# Editing a minibinder against a gene transfer agent family protein

The starting design is a helical minibinder of 69 residues that lays its first helix across a gene transfer agent family protein from Methylocystaceae. All structures and binding outcomes here are computed predictions, not laboratory measurements.

Target sequence: MPQTCIHADLAGRRRKFELRLGEIGELERLCNAGIGAIYMRLVSMQWRNDDIRETIRLGLMGGGASEPDATMVVMRYIDPEPKGRHLALAASILSACIEGAPEGNAEGEGPKSDASETSPPSTKSAAPSA

Starting binder sequence: LLVPEELLSPEELVEQRAYLRVVNRALPFFYRTGVMTARQRRAYRRYRRLEGTPEGPRARERVLRHFRP

This is the structural model for those sequences.
């Protein structure tokens, strides 16, 4: 059975993230969009700061952190860092909420086509080397 | 906003790959649930044909660009 929680490292600690019904409602209010739209924005690089920030903060709360603790974690470890650093985490939290956690093992995506994972060609199909 | 892997630190590489795993799950989900426009669906079908080839990553980027500027 797919779960709706994930475990991931944040600021040197393995933490549980989950968006339950209460967290979903609050996230949608804060981001002024349904979780489907927030998810699509994250996946398509059209996200707003709050799409990342609030997903992580509310995910910590649904994973068991108190609201003050979740707020402190975000203020200390998310707010001062480049927003792109936390995009994958936010997207993963919403992915688990919407599609279920990957069936494979633990936190990763299931074993689909990602085993070969679109090996980046040395010919720089995705971008130049610096 | 995907950066060539050779420019990434080990930590950044892990994070970018984690993000791509989510994207690769999300795109088929969006296709199945009908939230894509016709243009988005055409771009996605082209990407699916190119998946596993050297053109695949660029075709995926093109799908994402069709979700709006």
């Amino acid at each position: 059975m797919p779960q709706t929680c994930i475990h991931a490292d944040l600021a040197g600690r393995r933490r549980k993230f989950e968006l339950r019904l209460g967290e979903i409602g609050e996230l949608e209010r804060l981001c002024n969009a349904g979780i489907g739209a927030i998810y699509m924005r994250l996946v398509s690089m059209q996200w707003r700061n709050d799409d990342i920030r609030e997903t992580i903060r509310l995910g910590l709360m649904g994973g068991g952190a108190s609201e003050p603790d979740a707020t402190m974690v975000v203020m200390r470890y998310i707010d001062p860092e480049p927003k792109g650093r936390h995009l994958a985490l936010a997207a993963s939290i919403l992915s688990a909420c919407i599609e279920g956690a990957p069936e494979g093992n633990a936190e990763g995506e299931g074993p689909k086509s990602d085993a070969s994972e679109t090996s980046p060609p040395s010919t720089k199909s995705a971008a130049p080397s610096a | 906003l995907l950066v060539p892997e050779e420019l990434l630190s080990p930590e950044e590489l892990v994070e970018q790959r984690a993000y791509l795993r989510v994207v690769n799950r999300a795109l088929p989900f969006f296709y199945r649930t009908g939230v894509m426009t016709a243009r988005q669906r055409r771009a996605y079908r082209r990407y699916r044909r190119l998946e596993g080839t050297p053109e695949g990553p660029r075709a995926r980027e093109r799908v994402l660009r069709h979700f709006r500027p």

On binder helix 1, Y19 sits in a largely nonpolar pocket formed by target V43, M45, L87, A88 and A91. Binder V22 meets target A91 and S92, while binder A26 and F30 cover target Y39 and V43. Binder R25 and F29 engage the target stretch from S95 to P102. From binder helix 3, L64 and F67 reach the surface around target M40, V43 and S44.

Each variant edits the binder and is compared with the current lead, the best design up to that point.

## Y19→F/E51→S

Q: Y19 occupies the pocket and hydrogen-bonds to the backbone of target L42 and V43. Loop residue E51 has no lasting contact. What do Y19→F/E51→S do?

A: Predicted affinity rises, and both edits are carried forward. The binder settles a little differently, with F19 against target L42, V43, M45, L87, A88 and A91. The pocket may prefer a nonpolar ring even at the cost of hydrogen bonds, although S51 could also contribute.

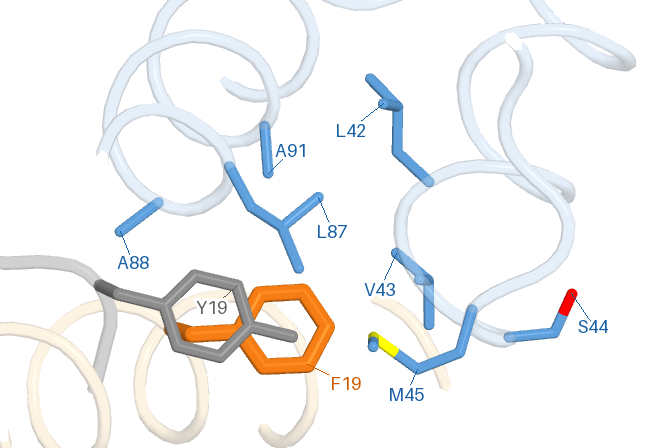
Y19→F among target L42, V43, M45, L87, A88 and A91, with the old side chain gray, the new one orange and target residues blue. Dashes in these pictures mark polar contacts in a single prediction; only those that persist from model to model count as bonds in the text.

## R25→S/F67→Y

Q: R25 hydrogen-bonds to target S95 and the G100 backbone and lies against P102. F67 rests on target M40 and S44. How does R25→S/F67→Y fare?

A: This variant is expected to be a much weaker binder, and it cannot be placed reliably on the target. Serine is probably too short to replace arginine's hydrogen bonds, but the added hydroxyl at 67 may also cost something.

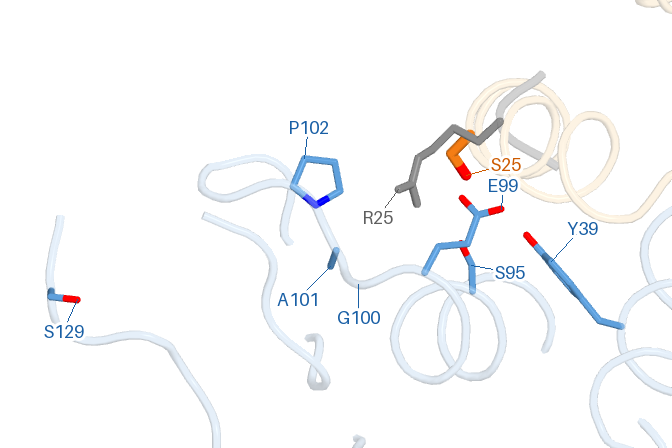
R25→S near target S95, E99, G100 and P102.

## L2→F/F67→L

Q: L2, in the opening loop, has no regular partner, while F67 contacts target M40 and S44. What follows from L2→F/F67→L?

A: The pair is predicted to strengthen binding, and this variant becomes the current lead. F2 stays free. In an adjusted pose, L67 keeps both contacts, and its backbone hydrogen-bonds to target Q46. A smaller nonpolar side chain may seat helix 3 better, though neither edit is tested alone.

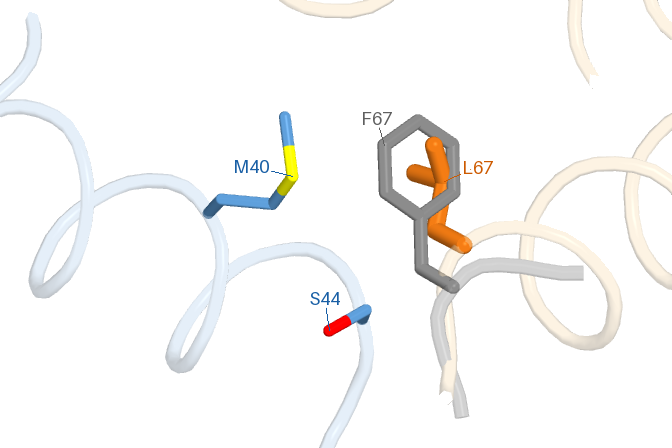
F67→L beside target M40 and S44, with the old binder overlaid on the new pose.

## F29→K/R60→N

Q: F29 leans on target I98 and E99, and R60 in helix 3 has no persistent contact. What is the effect of F29→K/R60→N?

A: Predicted affinity falls sharply, and no dependable binding arrangement emerges. Lysine could in principle pair with target E99, but losing the ring against I98 plausibly matters more. The share due to N60 is unknown.

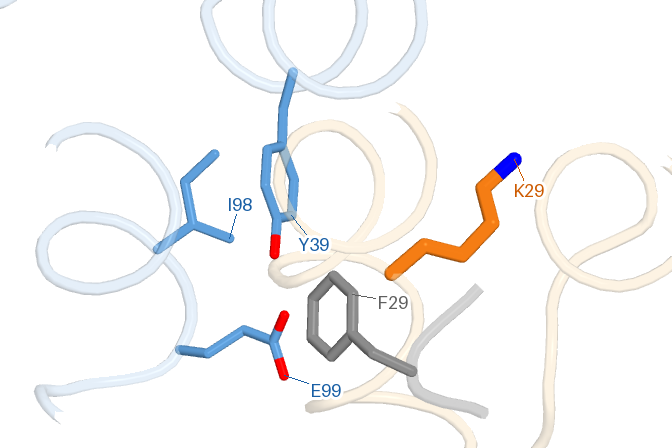
F29→K near target Y39, I98 and E99, with the variant overlaid on the earlier pose.

## F2→W/R58→Q

Q: Neither F2 in the opening loop nor R58 in helix 3 consistently touches the target. How does F2→W/R58→Q compare?

A: It is expected to be a weaker binder. The pose moves, but neither new residue engages the target, so the contacts leave the loss unexplained.

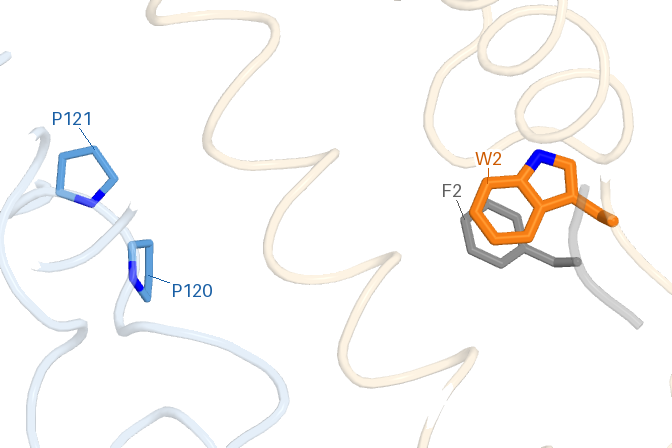
F2→W with target P120 and P121.

## V23→A/F29→L

Q: On helix 1, V23 grazes target V43, and F29 meets target I98 and E99. What happens with V23→A/F29→L?

A: These edits are predicted to weaken binding greatly. A23 still grazes target V43, but L29 retains only E99. As the binder moves, its F19 loses target L42, M45 and A91. Smaller side chains here may unseat the helix, disturbing the pocket well away from position 29.

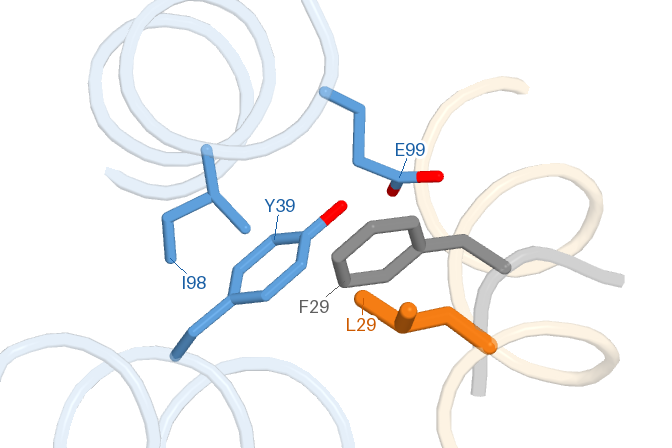
F29→L beside target Y39, I98 and E99.

## V23→M/R48→W

Q: V23 lightly brushes target V43, while R48 in helix 2 has no settled partner. What comes of V23→M/R48→W?

A: Predicted affinity falls a long way. M23 presses against target V43 and W48 reaches target S119 and P120, but binder F19 loses target A91 and binder L64 loses target V43. The larger residues seem to gain their contacts by displacing more useful ones.

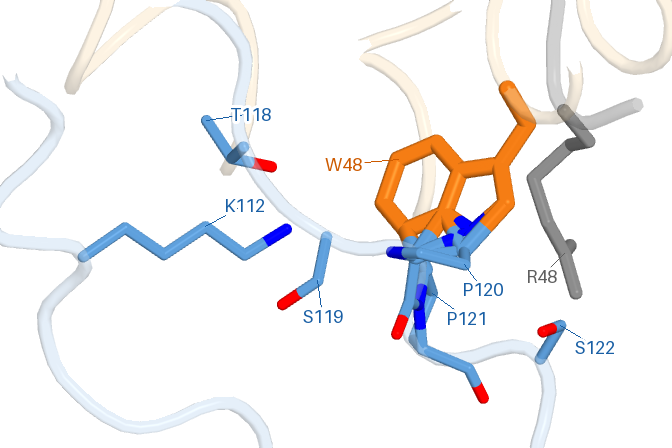
R48→W near target S119 and P120, with the old binder overlaid on the new pose.

## L1→E/Q16→N

Q: Neither L1 at the chain's start nor Q16 in helix 1 holds a contact in the current lead. What do L1→E/Q16→N do?

A: They are predicted to weaken binding. In the altered pose, E1 has no partner and N16 only skims target A127 and P128. These contacts offer no clear cause.

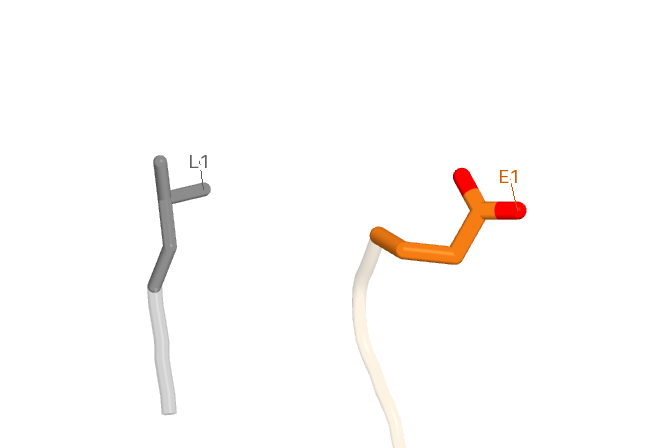
L1→E, with the old binder overlaid on the new pose and no target residue near enough to draw.

## E5→K/N24→R

Q: Loop residue E5 and helix 1 residue N24 both lack stable contacts. How does E5→K/N24→R, which adds positive charge, fare?

A: Predicted affinity falls. The binder repositions without either new side chain finding a partner, and the reason for the loss is unclear.

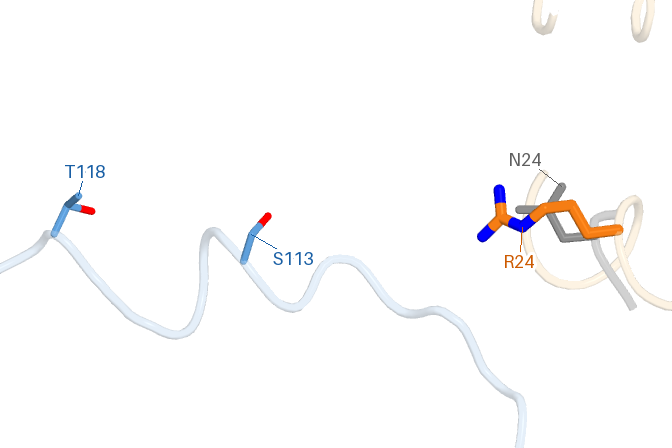
N24→R with target S113 and T118.

## E15→Q/Q16→R

Q: In helix 1, E15 brushes target R85 and A88, and Q16 has no regular contact. What follows from E15→Q/Q16→R?

A: This variant is expected to be a stronger binder and becomes the current lead. The pose adjusts, yet Q15 makes the same faint contacts and R16 gains none. The changed charge or helix stability might help, but the contacts do not account for the gain.

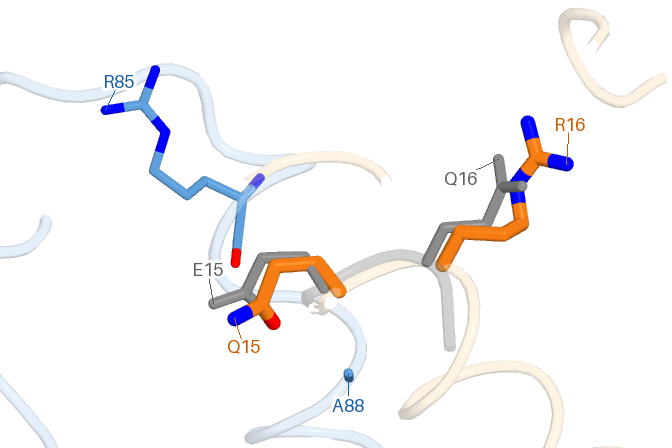
E15→Q/Q16→R near target R85 and A88, with the old binder overlaid on the new pose.

## F19→N/R21→V

Q: F19 fills the pocket around target V43, M45 and L87, while nearby R21 has no lasting contact in the current lead. What happens with F19→N/R21→V?

A: Predicted affinity falls steeply, and the binder's placement becomes uncertain. The likelier cause is that small, polar asparagine cannot fill a nonpolar pocket, although V21 may contribute.

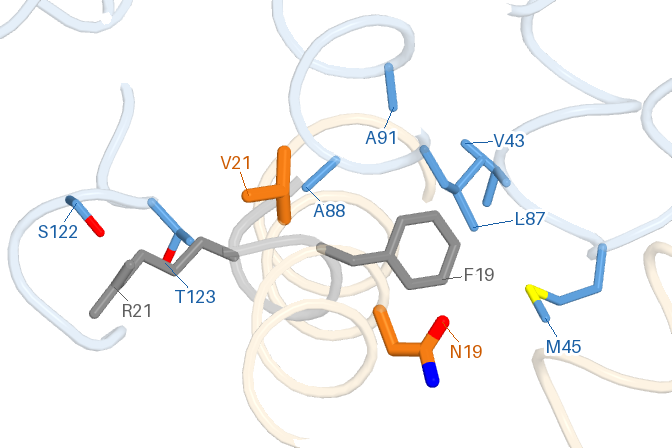
F19→N/R21→V near target V43, M45, L87 and A91, with the variant overlaid on the earlier pose.

## F19→H/F30→W

Q: F19 sits in that same pocket, and F30 covers target Y39, M40 and V43. What is the effect of changing both rings with F19→H/F30→W?

A: A much weaker binder is expected. H19 hydrogen-bonds to the target V43 backbone but nestles against only M45 and L87, and W30 loses target V43. As the binder moves, its V22 leaves target S92 and its R25 leaves target P102. A new salt bridge from binder E11 to target R85 apparently cannot offset the poorer nonpolar fit.

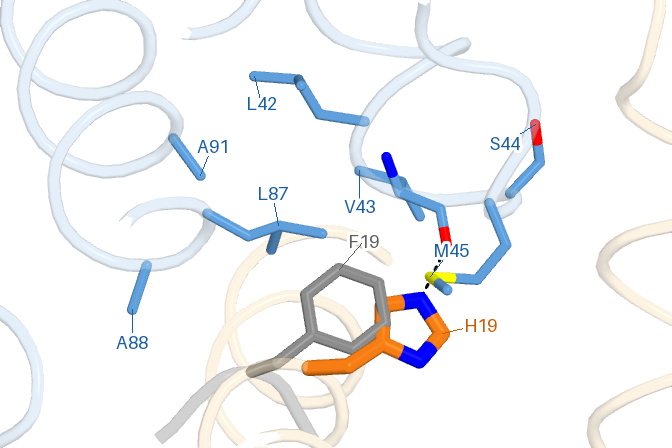
F19→H among target V43, M45, L87 and A91.

## N24→L/R68→Y

Q: N24 has no steady partner. In the current lead, tail residue R68 hydrogen-bonds to the backbone of target S44 and M45 and lies along S44 and Q46. How does N24→L/R68→Y compare?

A: It is predicted to weaken binding substantially. L24 stays free, while Y68 bonds to the target V43 backbone and contacts V43, S44 and M45. Binder L1, F29 and F30 lose target M45, E99 and Y39, respectively. The rearranged tail may pull helix 1 out of position.

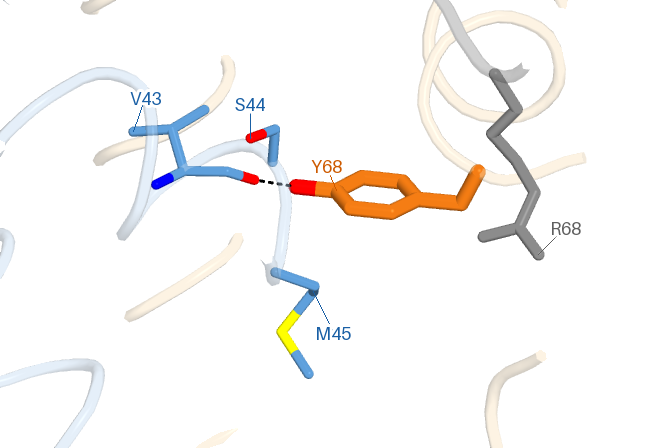
R68→Y beside target V43, S44 and M45, with the old binder overlaid on the new pose.

## L67→N/R68→H

Q: L67 rests against target M40 and S44, and R68 bonds to the backbone of target S44 and M45. What do L67→N/R68→H do?

A: Predicted affinity falls markedly. Neither new residue holds onto the target, and binder P69 loses target Q46. Removing a nonpolar contact and a long hydrogen-bond donor together probably releases this end of the binder.

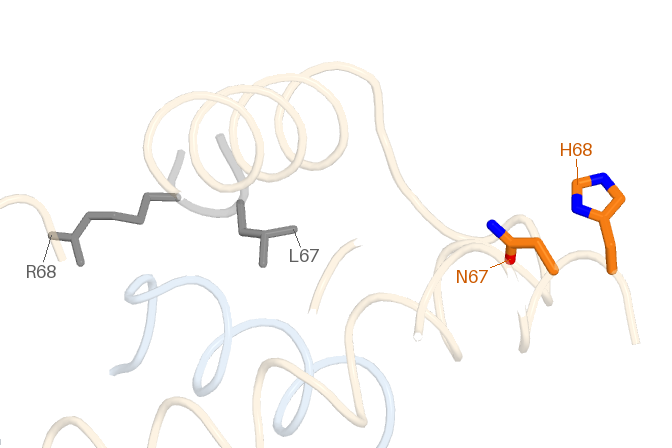
L67→N/R68→H, with the old binder overlaid on the new pose and no target residue near enough to draw.

## F30→P/R68→K

Q: F30 contacts target Y39, M40 and V43, while R68 engages target S44 through Q46. What comes of F30→P/R68→K?

A: The result is expected to be a far weaker binder, and it adopts a different pose. P30 is disengaged, and K68 lies against target M72, near the like charge of target R76. Proline removes the ring and probably distorts helix 1, so lysine's own effect is hard to judge.

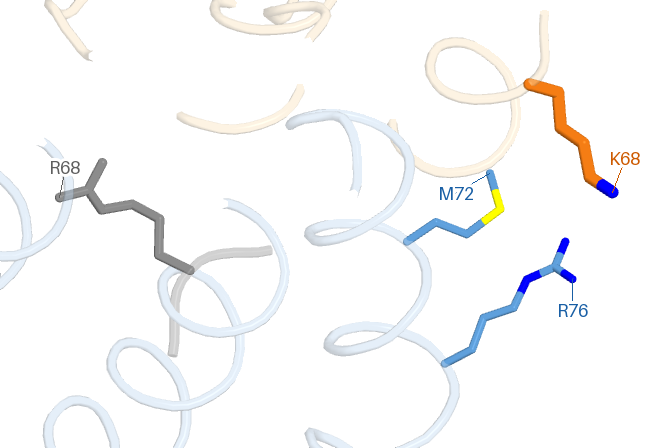
R68→K near target M72 and R76, with the old binder overlaid on the new pose.

## L1→W/Q15→E

Q: In the current lead, L1 touches target M45, and Q15 skims target R85 and A88. How does L1→W/Q15→E fare?

A: Predicted affinity falls. Both positions keep their partners despite some movement, and E15 forms no salt bridge with target R85. A preference for glutamine at 15 would fit the earlier gain, but tryptophan's bulk could equally be responsible.

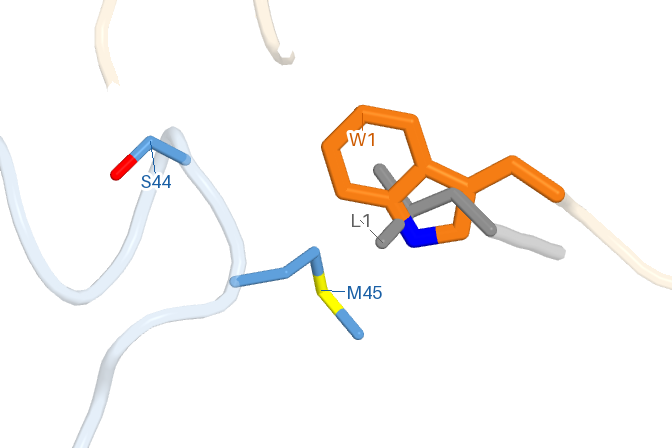
L1→W beside target S44 and M45.

## R25→Y/L67→I

Q: R25 reaches target S95, G100 and P102, and L67 meets target M40 and S44. What follows from R25→Y/L67→I?

A: The edits are predicted to weaken binding severely, leaving no trustworthy pose. Tyrosine, like serine, probably cannot reproduce arginine's hydrogen bonds, though isoleucine's branching may also fit poorly at 67.

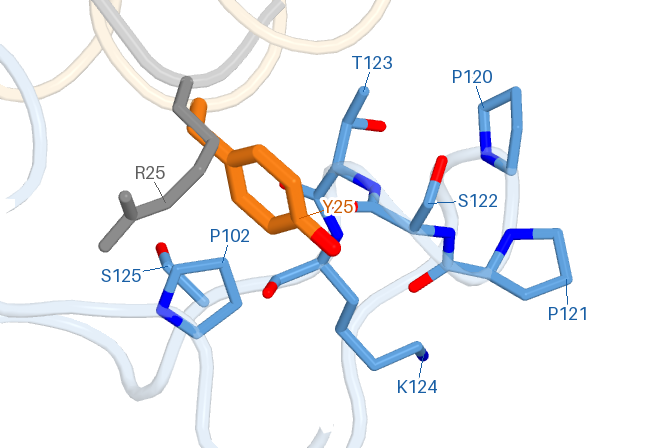
R25→Y near target P102 and P120 through S125, with the variant overlaid on the earlier pose.

## R21→N/L64→I

Q: R21 has no consistent partner, and L64 in helix 3 leans on target V43. What happens with R21→N/L64→I?

A: Predicted affinity is essentially unchanged, and the current lead stays. N21 remains free, I64 moves to target S44, and binder L1 loses target M45. These peripheral contacts seem to allow some rearrangement, unless the two edits offset each other.

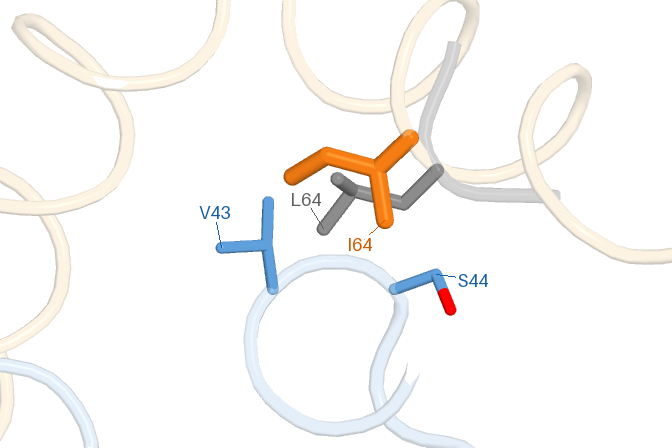
L64→I beside target V43 and S44.

## The final design

The best design carries L2→F/E15→Q/Q16→R/Y19→F/E51→S/F67→L. It is expected to be a much stronger binder than the starting design, and its interface is modelled with confidence.

Final binder sequence: LFVPEELLSPEELVQRRAFLRVVNRALPFFYRTGVMTARQRRAYRRYRRLSGTPEGPRARERVLRHLRP

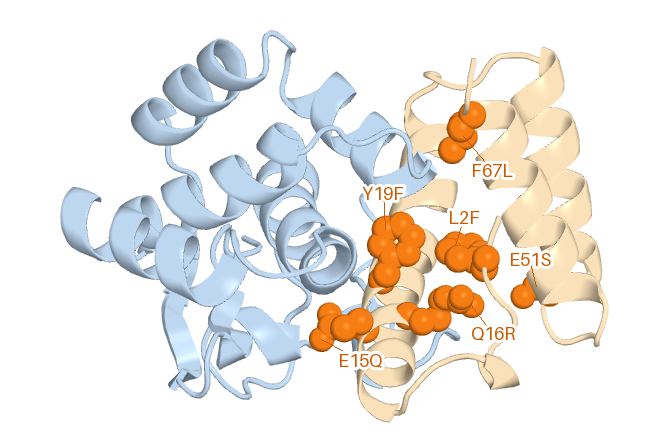
The final complex, with the target pale blue, the binder pale orange and side chains that differ from the start as orange spheres.

## What this target wants from a binder

The predictions favor a nonpolar helix face centered on target V43. Binder F19 fills the pocket beside it, binder F30 covers target Y39, M40 and V43, and binder F29 meets target I98 and E99. The smaller binder residues V22 and A26 complete this face, although neither was edited. On binder helix 3, leucine suits position 67 against target M40 and S44, and position 64 appears to accept leucine or isoleucine.

Long hydrogen-bond donors are favored at the edges: binder R25 for target S95 and the G100 backbone, and binder R68 for the backbone of target S44 and M45.

Because the edits come in pairs, these preferences remain inferences. The predictions argue against polar or smaller replacements for binder F19 and F29, proline or tryptophan at 30, replacing either edge arginine, and adding bulk that wins outlying contacts while loosening the fit around target V43.